# Substitutions in a minibinder against a DUF5655 domain-containing protein

The target is a DUF5655 domain-containing protein.

Target sequence: MWTCPTCAQEFLRTNQTHSCLDKTEEDFLRGKSEVTVGLYRHFLEQYRTIGEFRVHPAKTMISLAKNTRFCSVHQLGRNFIDVCLPLNKVYDNTLCFHKIGHVGDQDINHYVRIYDKEDLNEEVLHYMKMAYDADALKGKSRS

Starting binder sequence: SDFLDQYRKGPKIAEPPDPMDLLIFLHRLFDRHPEPELVEEIEEIAKEQLGKVMPDMPDLDEWVEDVALEAWDDHLAFEAEQKAEENQ

Co-folded model of the target and the binder:
């Protein structure tokens, strides 16, 4: 058991690396427009129709997770949200992704910008389900 | 680590990664391989891959190290939340 001398949080390992100032979901939403908050909440509602997940607010983005983080809400804009769906290959034969990028050749980031609720259409929901289902297949060992 | 060899290949797509790609990559990599001894090796892979596409970025090594420490720190919070939920 180790207590961080800066934030007083307790951890299992000596000198365990961590964020001393963890954000909450509300910290990300504070000051955002009603349109943006509404889009964010609607996005979560649509993901709940696909399956169960946790909301993990990180330092710079909000992630959705079951076994791994299968989706990230990385920008809460003026009147839009940006989300990322890591998928197992490039889906560049569609117009719903405004950007595709990756560091390696596994988990390819597909970015969707959502300006209104209708942008969460059948095609986007299909890819949301693909990212969610891929997480179920890639489970990890925990001791 | 041999399982990291799959990440040492360059991208099959000629689009350069950006800082968001790196952060999300690290989040997911740590979700799958939550081993603290891998942090330095993951940093080396990221520096190599980004060095190929951003060869003139000043302070690239320092930036990658900062992002990797942030991602690992966030992974520990993520792991603690998951363990707490499993113990309910």
């Amino acid at each position: 058991m180790w207590t961080c001398p800066t934030c007083a949080q307790e951890f299992l390992r000596t000198n365990q690396t961590h964020s001393c100032l963890d954000k909450t979901e509300e910290d990300f939403l504070r000051g955002k427009s009603e349109v943006t908050v509404g889009l964010y909440r609607h996005f979560l509602e649509q993901y709940r129709t696909i399956g169960e997940f946790r909301v993990h607010p990180a330092k710079t983005m909000i992630s959705l997770a079951k076994n791994t983080r299968f989706c990230s809400v990385h920008q809460l804009g003026r009147n839009f949200i940006d989300v990322c769906l890591p998928l197992n290959k490039v889906y560049d034969n569609t117009l719903c992704f405004h950007k595709i990028g990756h560091v390696g050749d596994q988990d390819i980031n597909h970015y969707v910008r959502i300006y209104d609720k209708e942008d969460l259409n059948e095609e986007v929901l299909h890819y949301m389900k693909m990212a969610y289902d891929a997480d179920a297949l890639k489970g990890k060992s925990r001791s | 680590s041999d399982f990291l060899d799959q990440y040492r290949k360059g991208p099959k797509i000629a689009e350069p990664p950006d800082p968001m790609d790196l952060l999300i990559f690290l989040h997911r990599l740590f979700d799958r391989h939550p081993e603290p001894e891998l942090v330095e090796e993951i940093e080396e892979i990221a520096k190599e891959q980004l060095g190929k596409v951003m060869p003139d970025m000043p302070d690239l090594d320092e930036w990658v190290e900062d992002v990797a420490l942030e991602a690992w720190d966030d992974h520990l919070a993520f792991e603690a939340e998951q363990k707490a939920e499993e113990n309910q």

Every structure and every gain, loss or lack of change described here is computed, not measured.

## Helix 1 and the target loop around Val103

The first variant carries the substitution Ile13Lys in binder helix 1 and ranks higher than the starting design. The isoleucine rests against target His102, whereas the lysine has no steady partner in this model, and binder Lys12 also loses its contact with target Asp105. The contacts therefore do not explain the gain. This variant becomes the baseline, the design on which further substitutions are made and judged.

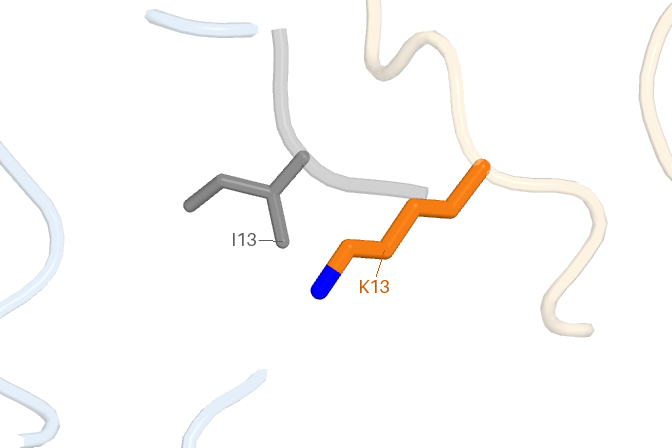
Ile13Lys, with the old side chain in gray overlaid on the new pose and the new one in orange; target residues, blue in close-ups, are too distant to appear here. Dashes in these pictures mark polar contacts in a single prediction; the text goes by what most predictions agree on, which may be fewer bonds.

Pro11His, in the same helix, is predicted to diminish binding. The proline sits against target Val103, a contact the histidine does not keep, and among other small rearrangements binder Asp21 loses its salt bridge to target Lys99. A nonpolar side chain may suit the neighboring valine better than a polar ring does. The baseline stays as it is.

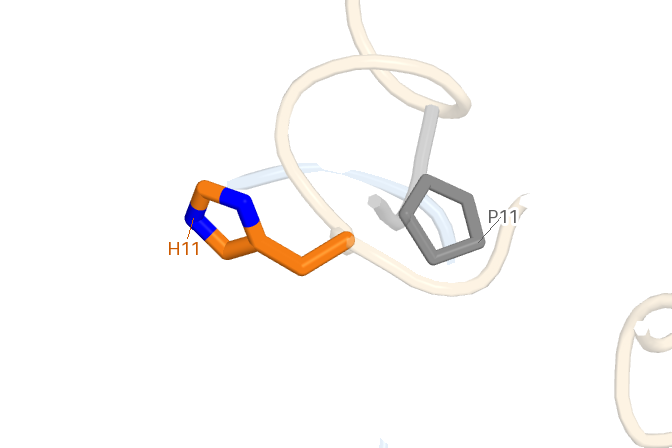
Pro11His, with the old binder overlaid on the new pose and no target residue near enough to draw.

## Helix 4 and the surface around target Arg54

With Gln82Asp in binder helix 4, predicted affinity is essentially unchanged. The glutamine only grazes target Arg54, Lys66 and Asn67, while the aspartate forms salt bridges with target Arg54 and Lys140. Meanwhile, the bridge from binder Asp21 to target Lys99 disappears. Exposed charge pairs often bring little net benefit, because both partners already interact well with water, and that may apply here. The substitution is not kept.

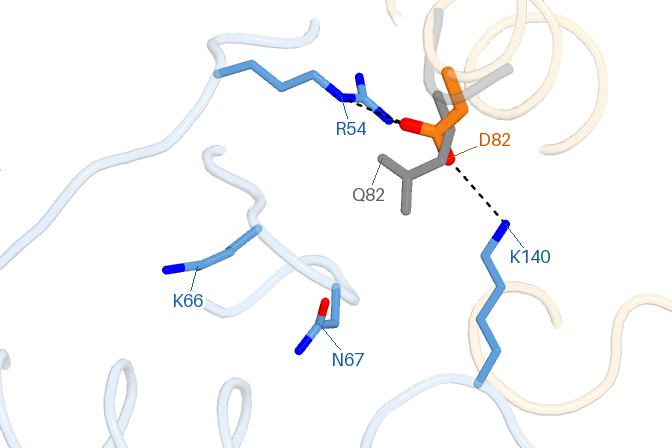
Gln82Asp beside target Arg54, Lys66, Asn67 and Lys140.

One turn back along the helix, Phe78Arg ranks lower than the baseline. The phenyl ring lies on a patch formed by target Arg54, His56, Ala65 and Arg69. The arginine instead touches target Asn67 and comes near the like charge of target Arg142, and the whole binder shifts. This basic surface probably accommodates a flat, neutral ring more readily than another positive charge. Binder Phe78 stays.

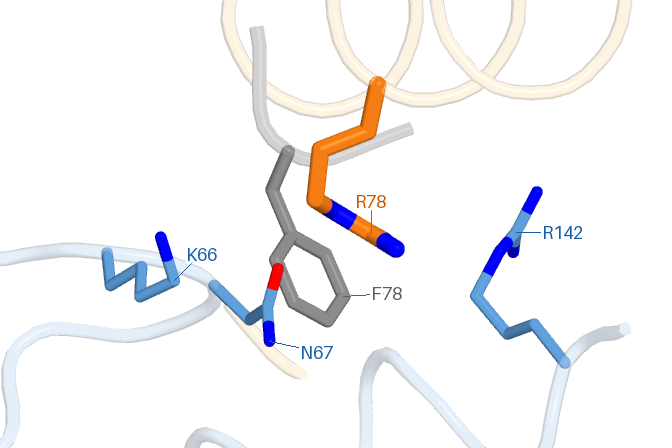
Phe78Arg with target Lys66, Asn67 and Arg142, the old binder overlaid on the new pose.

## Around target Val103 and Lys99

Leu22Asp, in binder helix 2, is predicted to bind far more weakly. The leucine makes a hydrophobic contact with target Val103, which the aspartate hardly reaches. The pose shifts, and binder Leu69 comes away from target Leu12, Arg13 and Gln16. A likely cause is the cost of placing a carboxylate against a nonpolar side chain that cannot replace its hydrogen bonds to water. The leucine is retained.

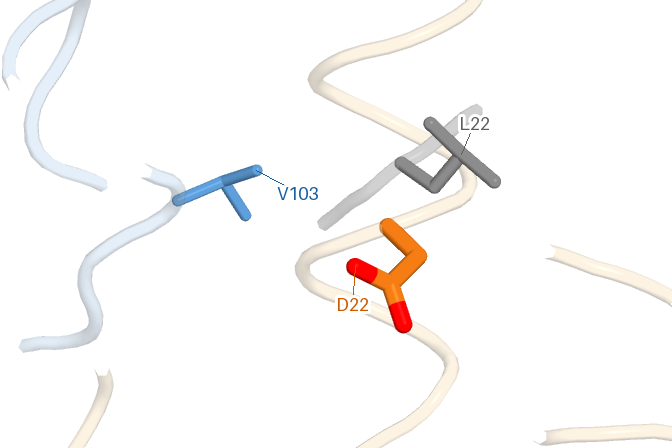
Leu22Asp next to target Val103.

The next variant combines Gln6Ile and Pro11Leu in helix 1 with Val53Ile in helix 3, and it is superior by the score. Binder position 6 goes from brushing target Asp105 and Gln106 to resting on target Gly104. Binder Leu11 touches target Val103 more lightly than the proline does, and position 53 has no steady target contact in either form.

Elsewhere, binder Phe25 gains contact with target Gly104, and binder Asp21 trades its bridge to target Lys99 for a hydrogen bond to the backbone of target His102. A closer fit along this loop may account for the gain, but no single substitution can take the credit. All three enter the baseline.

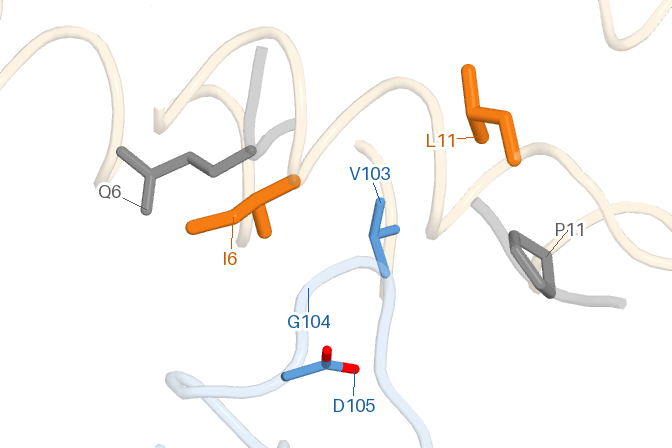
Gln6Ile and Pro11Leu with target Val103, Gly104 and Asp105, the old binder overlaid on the new pose.

When Ile6Tyr in helix 1, Asp18Gln in the following loop and Glu40Arg in helix 3 are made together, predicted affinity falls sharply. The tyrosine lies against target Asp105 and Gln106, hydrogen bonding to the latter's backbone. Binder position 18 gives up its salt bridge to target Lys99, and position 40 loses a faint contact with target Arg13, whose positive charge it now shares. Binder Asp21 and Phe25 also let go of target His102 and Gly104, respectively. These effects cannot be separated, and none of the substitutions is kept.

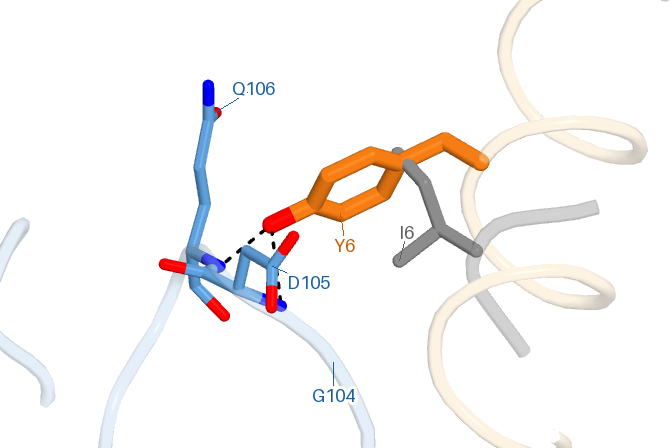
Ile6Tyr alongside target Gly104, Asp105 and Gln106.

## Helix 3 and target Arg13

Glu43Ile, in binder helix 3, is predicted to boost binding. The glutamate forms a salt bridge with target Arg13, which the isoleucine only skims, so the local contacts do not explain the result. The benefit may come from resettling elsewhere: binder Leu11 and Ala14 now lie against target Val103, and binder Glu15 makes a backbone-to-backbone hydrogen bond with target His102. In exchange, binder Ile6 leaves target Gly104, and binder Asp21 leaves target Gly101 and the His102 backbone. This variant becomes the baseline.

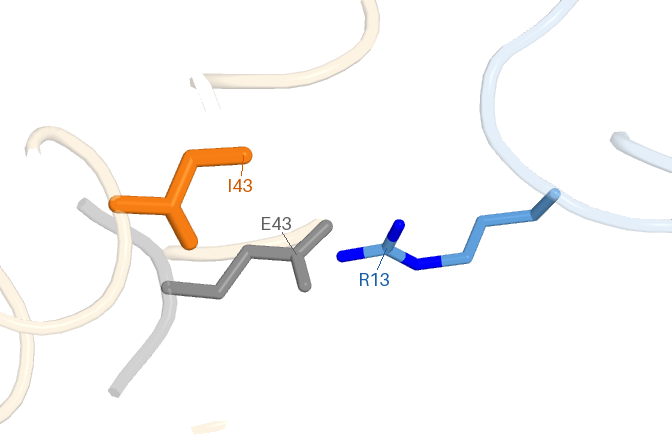
Glu43Ile near target Arg13.

## Helix 1 and the loop that follows it

Made alone, the loop substitution Asp18Gln ranks about level with the baseline. The salt bridge to target Lys99 dwindles to a glancing contact, so this charge pair appears dispensable. That suggests the earlier triple variant owes its drop more to Ile6Tyr, Glu40Arg or the combination, although the baseline has changed in between. Binder Asp18 is left in place.

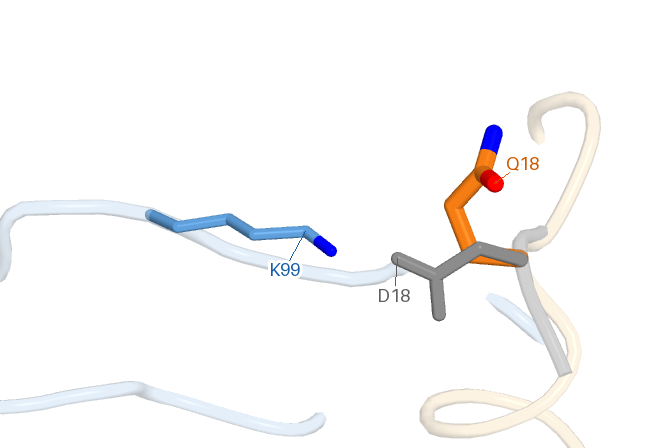
Asp18Gln with target Lys99.

Gly10Tyr, in helix 1, ranks far lower. The glycine lies just within reach of target Val103, Gly104 and Asp105. The tyrosine presses on that valine, but binder Ala14 loses its own contact there, and binder Glu15 loses its backbone hydrogen bond to target His102. The large ring plausibly wedges this stretch of binder away from the target loop. The variant is set aside.

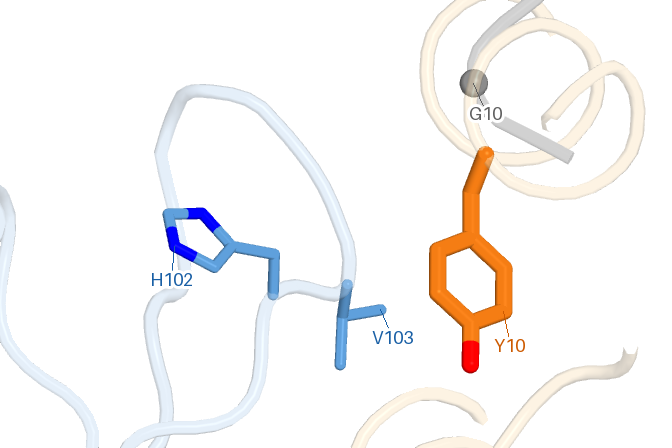
Gly10Tyr with target His102 and Val103, the old binder overlaid on the new pose.

At the same position, Gly10His is markedly inferior to the baseline by the score. The histidine touches target Asp105 and hydrogen bonds to it, while binder Trp72 loses contact with target Leu12. Both rings thus find a partner and still fare poorly, which suggests that the close approach allowed by glycine matters more than an added contact. Binder Gly10 remains.

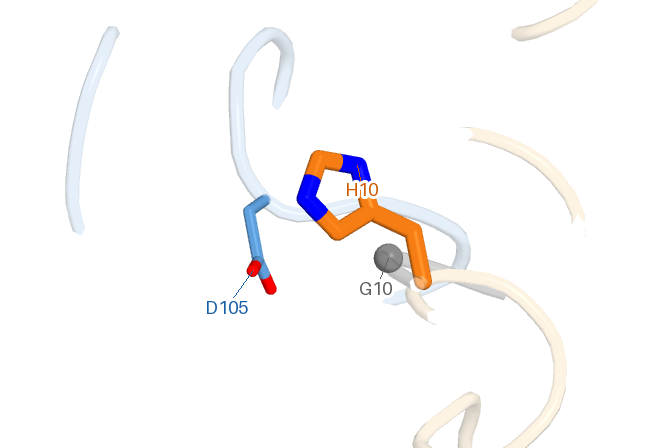
Gly10His beside target Asp105.

## Helix 2 and its surroundings near target Met61

A variant with Ala14Arg in the loop, His27Met in helix 2 and Gln82Glu in helix 4 is predicted to bind much more weakly. Where the alanine touches only target Val103, the arginine also reaches target His102, bonds to the Gly104 backbone and pairs with Asp105, but binder Glu15 loses its hold on target His102. The methionine keeps the histidine's contacts with target Met61 and Arg69, without the backbone hydrogen bond to Arg69. The glutamate engages target Arg54 and His56.

The lost backbone bonds may outweigh the new salt bridges, though no one substitution can be blamed. The baseline is unchanged.

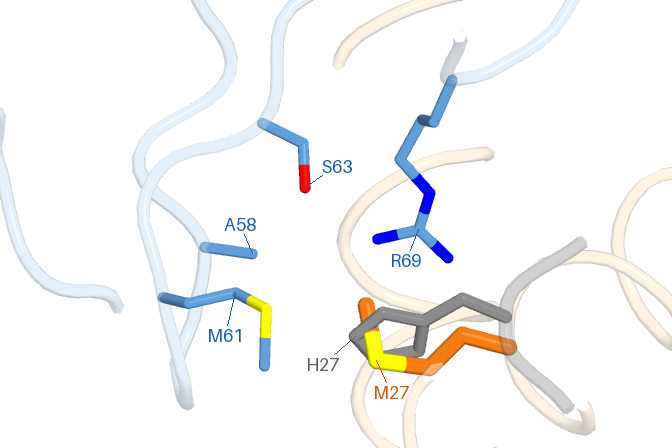
His27Met among target Ala58, Met61, Ser63 and Arg69.

Ile24Gln, in helix 2, leaves predicted binding about the same. The isoleucine nestles among target Met61, Ser72, Cys84, Asn109 and Tyr111. The glutamine still touches target Met61 and Cys84, and it hydrogen bonds to Ser72. Because this site mixes polar and nonpolar groups, the new bond may compensate for reduced packing. The baseline keeps isoleucine.

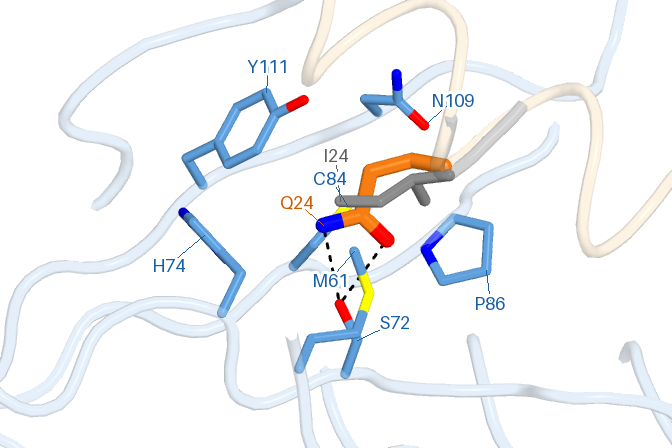
Ile24Gln surrounded by target Met61, Ser72, His74, Cys84, Pro86, Asn109 and Tyr111.

## Charged positions on helices 2 and 4

With Glu65Tyr in helix 4, predicted affinity falls steeply. A salt bridge to target Arg13 gives way to contact with target Leu12. Farther off, binder Leu11 and Ala14 leave target Val103, and the backbone bond between binder Glu15 and target His102 is lost. With binder Glu43 already replaced, Glu65 may be an important remaining partner for target Arg13, helping to hold the pose. The glutamate stays.

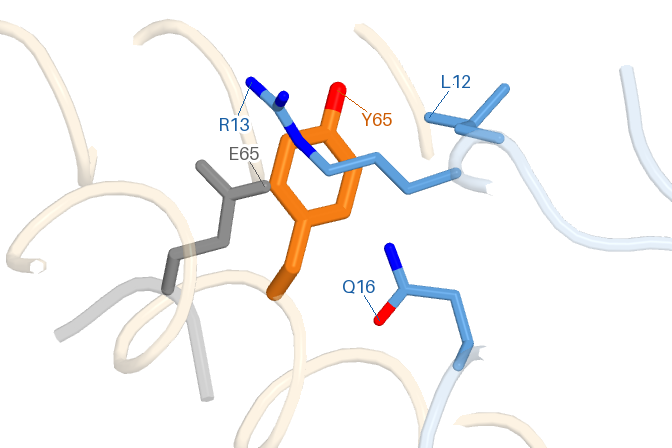
Glu65Tyr near target Leu12, Arg13 and Gln16.

Combining Asp31Trp and Arg32Val in helix 2 with Glu70Tyr in helix 4 gives a variant that ranks far lower. In the baseline, binder Asp31 pairs with target Arg69 and bonds to its backbone, binder Arg32 pairs with target Asp107, and binder Glu70 touches target Lys59 and hydrogen bonds to Thr60. The variant cannot be placed reliably on the target, so its contacts are unknown. Removing these complementary charges together is a plausible cause, and none of the substitutions is carried forward.

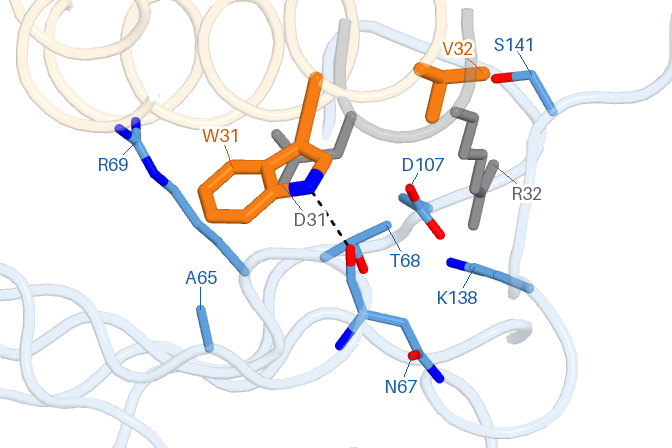
Asp31Trp and Arg32Val with target Ala65, Asn67, Thr68, Arg69, Asp107, Lys138 and Ser141.

Glu85Ala, near the end of helix 4, is neither superior nor inferior by the score. The glutamate leans on target Arg54, which the shorter alanine scarcely meets. Binder Glu81 already pairs with that arginine, which may make Glu85 redundant. The substitution is not adopted.

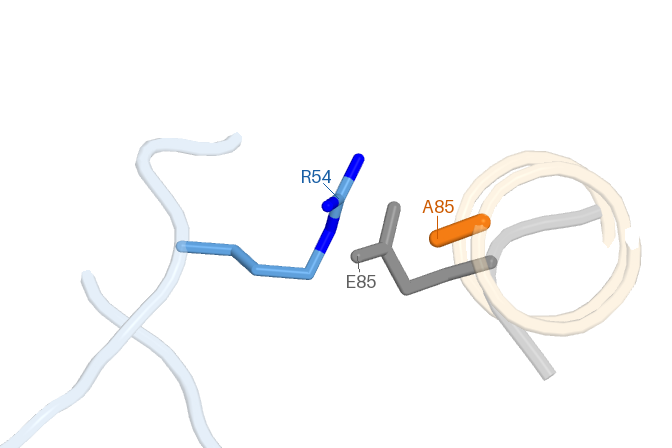
Glu85Ala next to target Arg54.

## The whole interface

The best design overall carries Gln6Ile, Pro11Leu, Ile13Lys, Glu43Ile and Val53Ile. It ranks far higher than the start, and its interface is predicted with confidence. In this model binder Lys13 forms a salt bridge with target Asp105, a contact absent when the lysine first appears.

Final binder sequence: SDFLDIYRKGLKKAEPPDPMDLLIFLHRLFDRHPEPELVEEIIEIAKEQLGKIMPDMPDLDEWVEDVALEAWDDHLAFEAEQKAEENQ

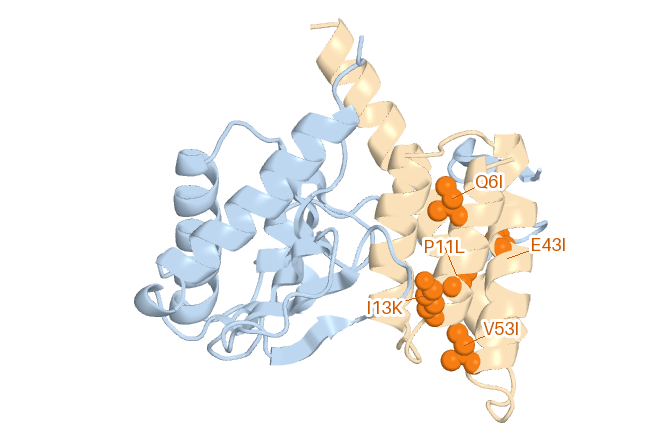
The final complex, with the target in pale blue, the binder in pale orange and the side chains that differ from the start as orange spheres.

The predictions favor a binder that fits closely against the target loop from His102 to Asp105. That means glycine at binder position 10, nonpolar residues at 11 and 22, and, less certainly, a small residue at 14 beside the backbone bond from Glu15. Lysine is preferred to isoleucine at binder position 13, and isoleucine to glutamate at 43.

Binder helix 2 forms the center of the modelled interface, with Met20, Leu23, Ile24 and His27 around target Met61, and glutamine is tolerated at position 24. The predictions also favor keeping binder Phe78 on the patch around target His56, and an acidic residue at binder position 65 facing target Arg13. Binder Asp31, Arg32 and Glu70 appear worth preserving as a group, whereas the single changes at positions 18, 82 and 85 make little difference.

What the predictions disfavor in the binder is a bulky ring at position 10, histidine at 11, a negative charge at 22, a positive charge at 78, and the wholesale exchange of matched charges for hydrophobic side chains.